# Shaping a minibinder against Helicobacter dihydroneopterin aldolase

The target, dihydroneopterin aldolase from Helicobacter: MKSSVESNKYPESKESYEILLENLIIHAIIGILPSERKNPQRLAITLQATYHTPQNPKALSAISTNPANINQRSTLECENMRDDRSKQHESHKHFLDYALVRDTLVAHLQDSGYGLLEDALDGAIAMLKAAFPTITHITLTLKKPDILAPCCVGVRKSVAF

The starting binder, a helical design of 84 residues: DVLGEIRAAARRLIELYQSDGGDERLVRMYLTLLRAKLRFRRRVEEEGEDEEEAERELARWFQEVEPDLREILQEAERRRRRRQ

Folding the sequences together gives this model.
């Protein structure tokens, strides 16, 4: 009477991918010093973001092989309110777009004008999780290559969700 | 200008999101504004569109979004006051 659960309640291991952003250097207003408030400086960014795709359900793949039914089965698409420039939401796997992740992170850091690097890390990580809910782990590193040159200083934060 | 207005609204949305504990409408509006800014930058800087014409188009678009933005901000501000 028991144990029927064990054979079917763990549908397939979730696939997990890690987005890597390396060698990303931008100019931003960041820091608490008066000169930092007035002058953009280089900010070196490293990101490791782990995310799960929804399992590519074999049922949806089987539906996709029936072309007549693909639109009727409400093919799983990542429902977002974005424009559909690329129409990529027709895919059965919903990979995170690493260019979008990069652009979102960069724009946030450039628009926010954070003081402390710790605050920038907290805010950027919260924003990335909100924008990309399938992210399960973030390691974000922010470095200021110039402020104490030749020493490149920075702070790193890792968060599991 | 409209870019300045978009930046100010985006900052306010993120501030309210961090204090409000996860209202999805705040982050969705933030992303909507951010994507519009990124598209504007690409059109002017990478595709060579006339900046004044692109900015007018962005301003028209922002006017269409502004009622929803205002409602979202006002409701979030009321929630924040109740928690004080």
């Amino acid at each position: 009477m028991k144990s029927s659960v064990e054979s079917n309640k763990y549908p397939e291991s979730k696939e997990s991918y890690e987005i890597l952003l390396e060698n990303l250097i931008i100019h931003a207003i960041i820091g608490i010093l008066p000169s930092e408030r007035k002058n953009p400086q280089r900010l070196a960014i490293t990101l490791q973001a782990t995310y799960h795709t929804p399992q590519n359900p074999k049922a949806l793949s089987a539906i996709s092989t029936n072309p007549a039914n693909i639109n009727q089965r409400s093919t799983l698409e990542c429902e977002n309110m974005r424009d559909d420039r690329s129409k990529q939401h027709e895919s059965h796997k919903h990979f995170l777009d690493y260019a979008l992740v990069r652009d979102t992170l960069v724009a946030h850091l450039q628009d926010s004008g954070y003081g402390l690097l710790e605050d920038a890390l907290d805010g950027a990580i919260a924003m990335l999780k909100a924008a990309f809910p399938t992210i399960t782990h973030i390691t974000l590193t922010l470095k200021k290559p110039d402020i104490l040159a030749p020493c490149c200083v920075g702070v790193r934060k890792s968060v599991a969700f | 200008d409209v870019l300045g207005e978009i930046r100010a609204a985006a900052r306010r949305l993120i501030e309210l999101y961090q204090s409000d504990g996860g209202d999805e409408r705040l982050v969705r509006m933030y992303l909507t504004l951010l994507r519009a800014k990124l598209r504007f930058r690409r059109r002017v800087e990478e595709e060579g569109e006339d900046e004044e014409e692109a900015e007018r188009e962005l301003a028209r678009w922002f006017q269409e979004v502004e009622p929803d933005l205002r409602e979202i901000l006002q409701e979030a501000e009321r929630r924040r006051r109740r928690r004080q």

The site is mostly helical. There the target presents hydrophobic residues (Leu100, Ala107, Ala126, Met127, Ala130, Ala131), acidic ones (Asp97, Asp103, Asp111, Asp119) and others including Thr104, His108, Tyr114 and Gly123. The starting binder has no reliably predicted position on the target. All structures and effects on binding described here are computed, not measured.

## Helix 2 and the end of helix 1

What happens when the binder changes Gln18 to Ser in helix 1 and Tyr30 to Phe in helix 2?

Result: The pair is predicted to impair binding relative to the start. Ser shortens a polar side chain and Phe removes a hydroxyl, but neither design docks convincingly, so contacts cannot explain the loss.

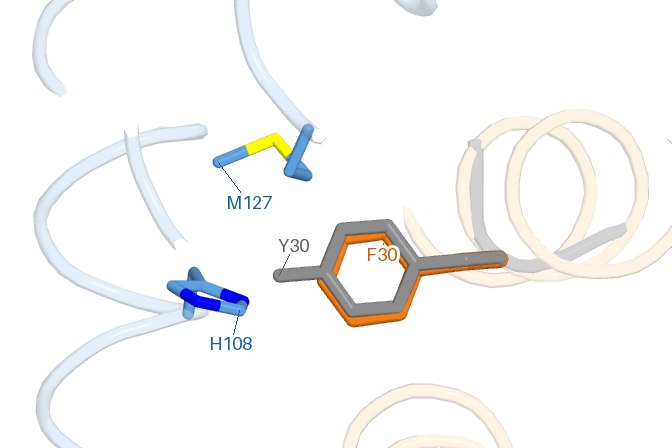
Tyr30 to Phe, with the old side chain in gray, the new one in orange, and target His108 and Met127 in blue. These views use one predicted model apiece and draw its polar contacts as dashes; a bond that most other predictions lack is treated as absent in the text.

How does helix 2 respond to changing Val27 to Trp and Leu38 to Phe?

Result: Predicted binding is weaker than for the starting design. Both changes add aromatic bulk, yet the binder still lacks a dependable placement from which to read a cause.

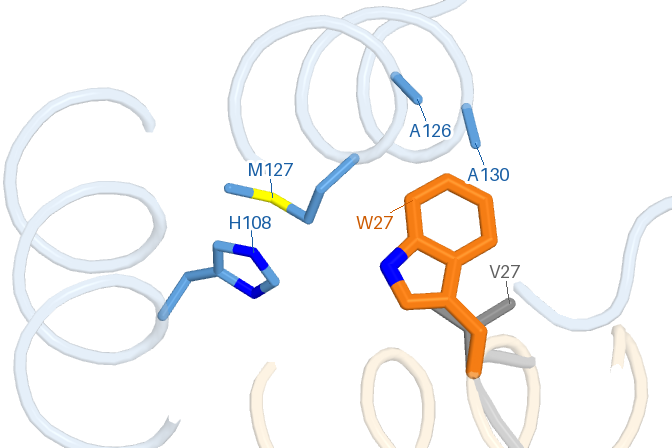
Val27 to Trp, shown with target His108, Ala126, Met127 and Ala130.

What does Lys37 to Asn, also in helix 2, do alone?

Result: It is predicted to impair binding. A long, positive side chain becomes short and neutral, which may suit an acidic site less well, though neither model is certain enough to show this.

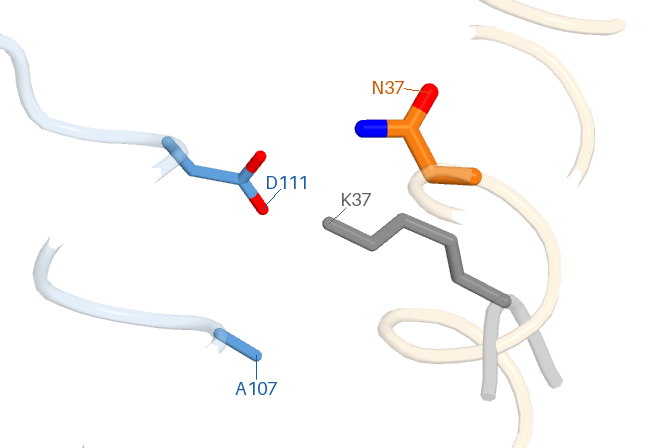
Lys37 to Asn, with target Ala107 and Asp111.

What if Leu31 changes to Lys and Arg35 to Leu?

Result: This variant is also expected to impair binding, so the start remains the best design so far. Positive and hydrophobic side chains trade places one turn apart on helix 2, with no trustworthy contacts before or after.

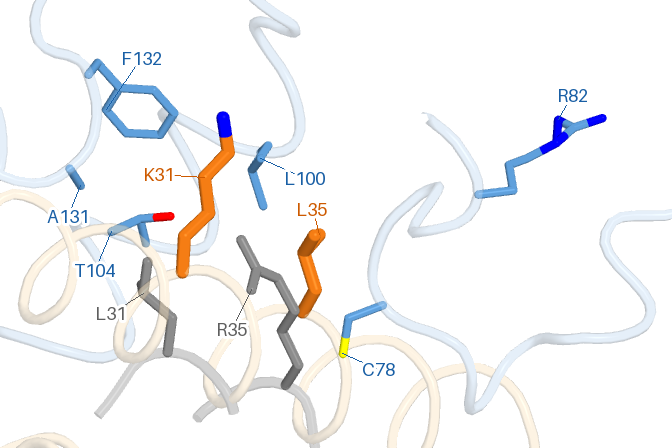
Leu31 to Lys and Arg35 to Leu, with target residues including Leu100, Thr104, Ala131 and Phe132.

What about Arg35 to Phe by itself?

Result: The change is predicted to improve binding and is carried forward. The binder now takes a defined position, with Phe35 resting against the target's Leu100. An aromatic ring probably matches that hydrophobic neighbour better than a charged Arg does.

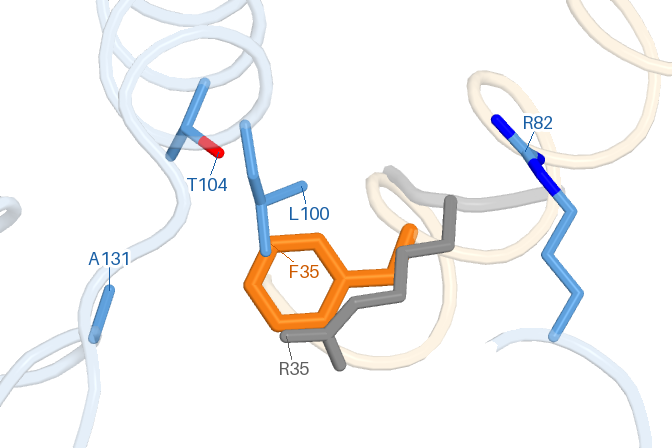
Arg35 to Phe, with target Arg82, Leu100, Thr104 and Ala131.

## The face of helix 2

With Phe35 in place, what comes of changing Tyr30 to His and Leu38 to Tyr?

Result: Together they are predicted to impair binding severely. Beforehand, Tyr30 hydrogen-bonds to the target's His108 and lies against its Met127, while Leu38 meets its Asp103. Afterwards the binder has no dependable placement. His may be too short to stand in for Tyr30, or Tyr too bulky at 38.

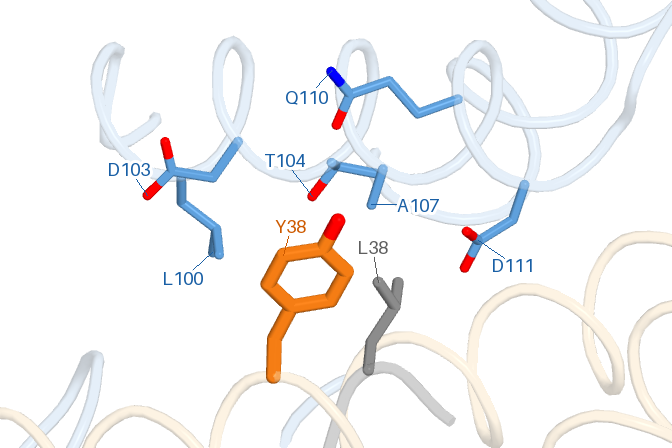
Leu38 to Tyr, with target residues including Leu100, Asp103, Thr104 and Ala107.

How do Leu34 to Asn and Phe35 to Leu fare?

Result: Predicted binding falls sharply. In the best design so far, Leu34 contacts the target's Thr104 and Ala107, and Phe35 its Leu100, whereas the variant no longer docks clearly. Both changes reduce the hydrophobic surface on this face, a plausible cause that cannot be assigned to either alone.

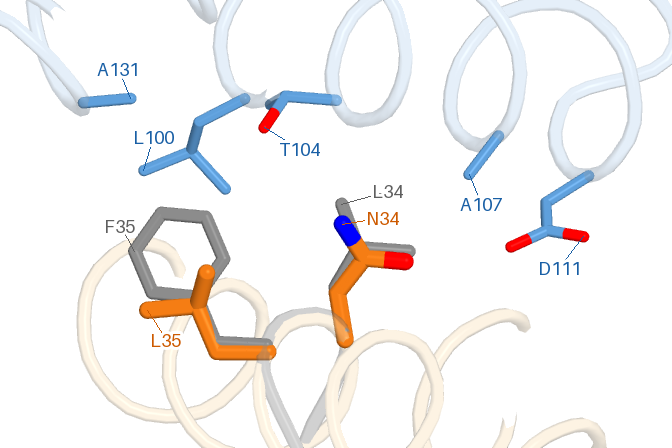
Leu34 to Asn and Phe35 to Leu, overlaid on the earlier pose with target Leu100, Thr104, Ala107, Asp111 and Ala131.

What if Phe35 returns to Arg while Leu38 changes to Tyr?

Result: A large loss of binding is predicted. The contacts of Phe35 with target Leu100 and Leu38 with target Asp103 give way to an uncertain arrangement. Undoing the helpful Phe35 probably contributes, and the share due to Tyr38 is unknown.

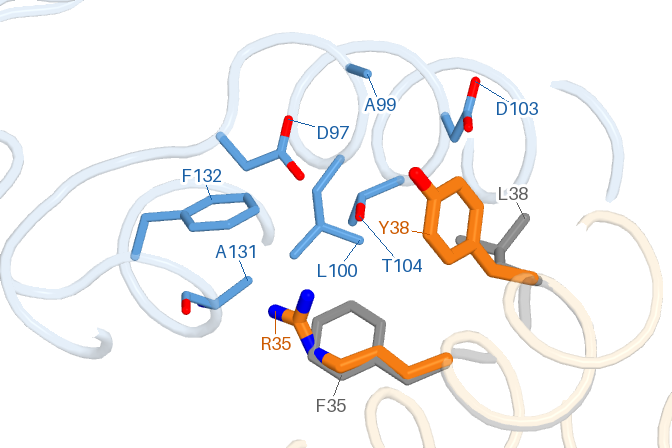
Phe35 to Arg and Leu38 to Tyr, overlaid on the earlier pose with target residues including Leu100, Asp103 and Thr104.

What follows from Lys37 to Arg together with Trp61 to Phe in helix 3?

Result: The pair is predicted to improve binding greatly, and both changes are kept. Arg37 preserves the salt bridge that Lys made with the target's Asp111, and the binder shifts. Residue 61 has no lasting target contact in either form. Arg's broad guanidinium group may engage the carboxylate better, or Phe61 may adjust how the binder's helices fit together; this variant cannot separate the two.

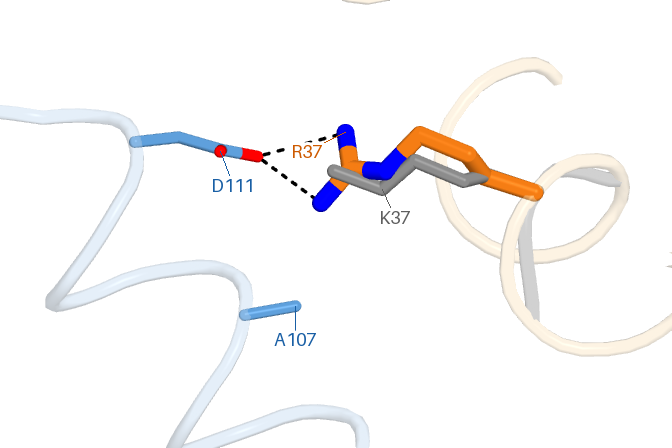
Lys37 to Arg, with target Ala107 and Asp111.

How does that design respond to Thr32 to Met and Arg37 to Ala?

Result: These changes are predicted to impair binding badly. Ala37 loses the salt bridge to the target's Asp111, and the binder moves. Since neither Thr nor Met at 32 contacts the target consistently, the missing charge pair is the likelier cause.

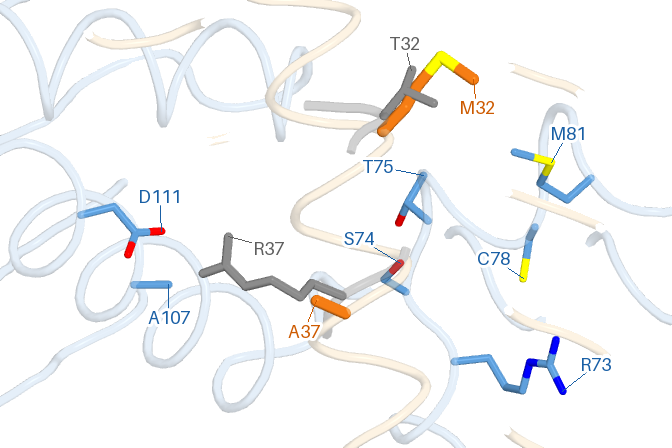
Thr32 to Met and Arg37 to Ala, with target residues including Cys78, Met81, Ala107 and Asp111.

## Toward the ends of helix 2

What is the effect of Val27 to Thr with Arg42 to His?

Result: Predicted binding is about unchanged, and the variant is not kept. Val27 sat against the target's Met127, whereas Thr only grazes its Ala130. His42 gives up Arg's salt bridges to target Asp97 and Asp103. As the binder repositions, its Ile14 reaches target Ser112 and its Phe35 leaves Leu100. The new contact may offset the losses, or those bridges may add little.

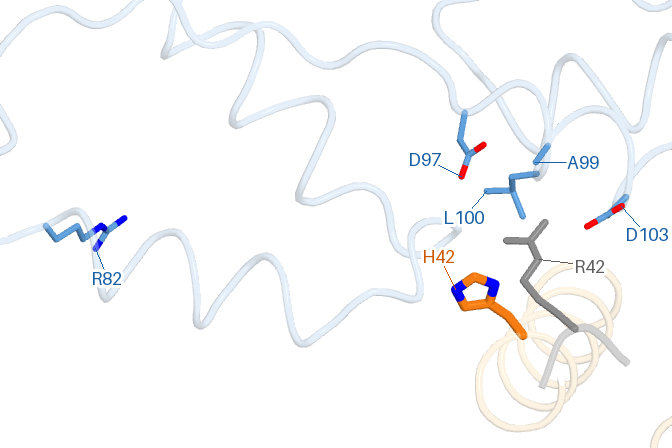
Arg42 to His, with target Arg82, Asp97, Ala99, Leu100 and Asp103.

What about Leu34 to Arg with Arg42 to Tyr?

Result: This combination is predicted to impair binding heavily. The binder loses its defined position, in which Leu34 touched target Ala107 and Arg42 paired with Asp97 and Asp103. Because the previous variant tolerates losing Arg42, suspicion falls on the large, charged Arg34, although Tyr42 may contribute.

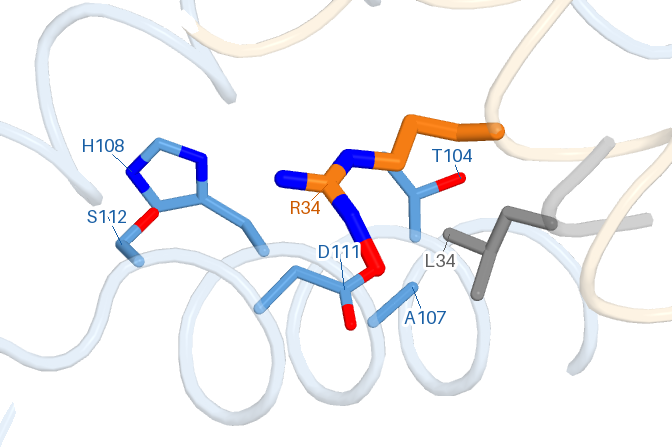
Leu34 to Arg, with target Thr104, Ala107, His108, Asp111 and Ser112.

What does Val27 to Met do alone?

Result: It is predicted to improve binding and joins the best design so far. Met27 keeps the contact with the target's Met127 and extends to its Ala130. The binder also resettles, bringing its Gln18 against target Tyr114, Phe35 against Ala131 and Leu38 against Thr104. A longer, flexible hydrophobic side chain seems to fit this patch better, with benefits that may spread along the interface.

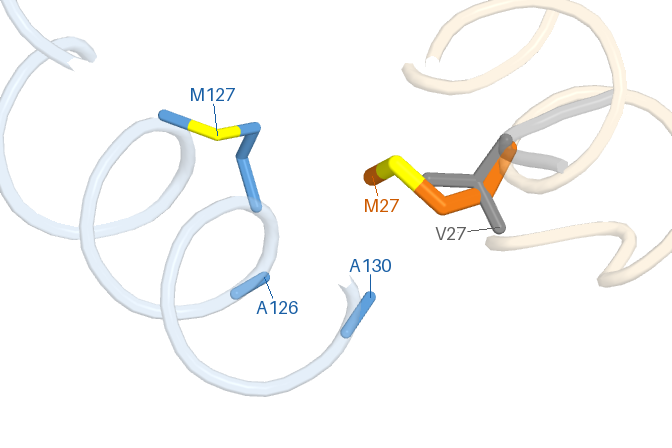
Val27 to Met, with target Ala126, Met127 and Ala130.

## The face of helix 1

What happens on changing Ile14 to Phe and Gln18 to Arg?

Result: Binding is predicted to improve, and both changes are carried forward, with a shift in the binder's position. Phe14 retains Ile's contact with the target's His108 and adds Gly123, whose lack of a side chain may leave room for a ring. Arg18 loses Gln's hydrogen bond to target Tyr114 but still lies against it, and forms a salt bridge with Asp119. Either change, or both, could account for the gain.

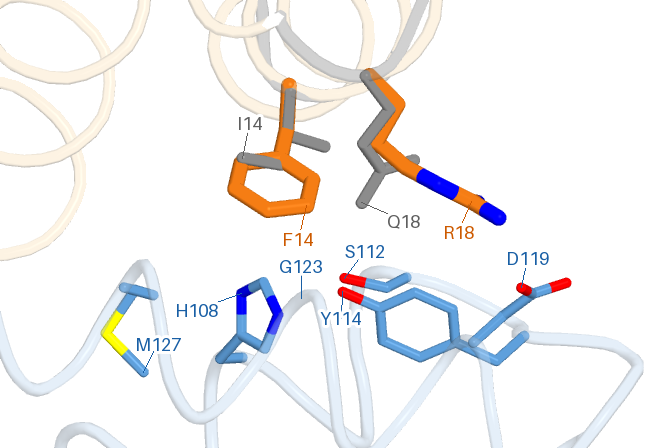
Ile14 to Phe and Gln18 to Arg, with target residues including His108, Tyr114, Asp119 and Gly123.

## Helix 2 beside the target's aspartates

How does Arg42 to Met fare by itself?

Result: It leaves predicted binding essentially as it was, so Arg42 stays. A salt bridge with the target's Asp97 is exchanged for contact with its Met81, while the binder shifts and Phe35 parts from target Leu100. These effects may cancel, and the bridge appears replaceable.

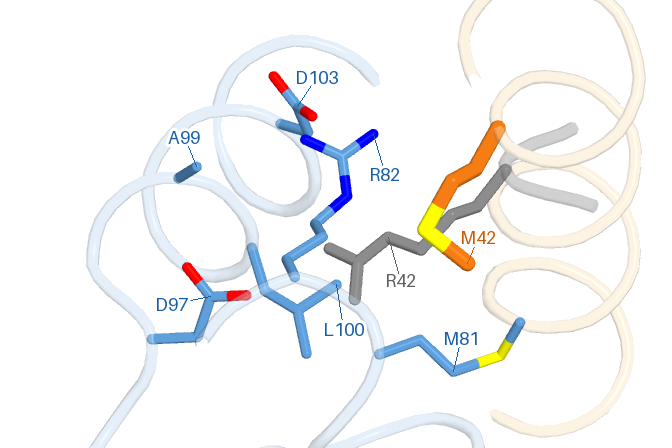
Arg42 to Met, with target residues including Met81, Asp97, Leu100 and Asp103.

What does Leu34 to Lys do?

Result: The change is predicted to impair binding and is dropped. Leu34 only brushes the target's Thr104, Ala107 and Asp111. In a shifted complex, Lys34 lies against target His108 and forms a salt bridge with Asp111, so the contacts alone do not explain the loss. Partly burying a charge may be costly, especially when Asp111 already has partners in the binder's Arg7 and Arg37.

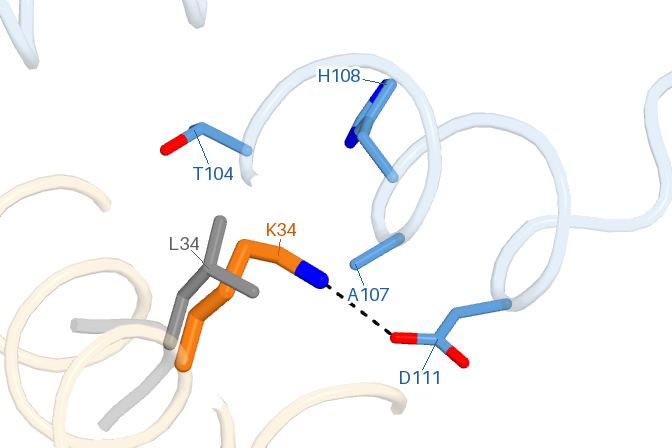
Leu34 to Lys, with target Thr104, Ala107, His108 and Asp111.

## The whole interface

The best design overall combines Ile14 to Phe, Gln18 to Arg, Val27 to Met, Arg35 to Phe, Lys37 to Arg and Trp61 to Phe. It is predicted to bind far better than the start, through a confidently modelled interface.

Its sequence: DVLGEIRAAARRLFELYRSDGGDERLMRMYLTLLFARLRFRRRVEEEGEDEEEAERELARFFQEVEPDLREILQEAERRRRRRQ

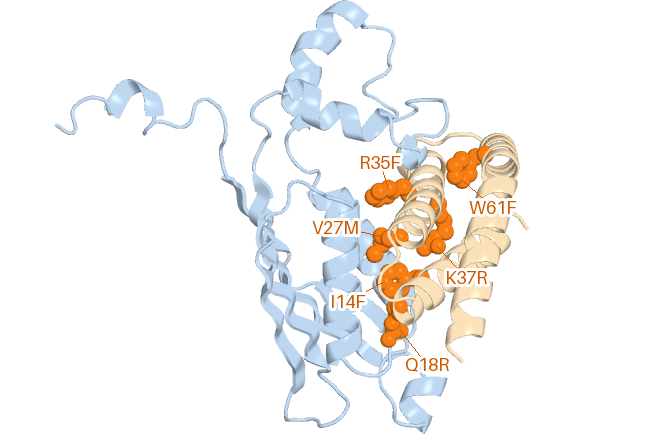
The final complex, with the target in pale blue, the binder in pale orange, and side chains that differ from the start as orange spheres.

What does this target want from a binder?

The predictions favor a hydrophobic face on helix 2. Met27 and Leu31 cover the target's patch around Met127 and Ala130, Phe35 spans its Leu100, Thr104 and Ala131, and Leu38 meets its Asp103 and Thr104. A flexible Met at 27 and an aromatic Phe at 35 have the clearest support, since each helps as a single change. The binder's aromatic Phe14 and Tyr30 both lie against target His108, with Tyr30 adding a hydrogen bond.

Around that face, the predictions favor Arg opposite the target's aspartates: Arg37 and the untested Arg7 at Asp111, and Arg18 at Asp119. The binder's Arg11, also untested, hydrogen-bonds to the backbone of Asp111. Position 42 is more forgiving, while binder Glu46 sits near the like-charged target Asp103, a possible liability.

The predictions argue against a charged or polar replacement for Leu34, even one that gains a salt bridge, and against short, neutral residues at 37. Variants that replace Tyr30 or put an aromatic ring at 38 also fare poorly, though always alongside another change, so keeping Tyr30 and Leu38 is the cautious choice.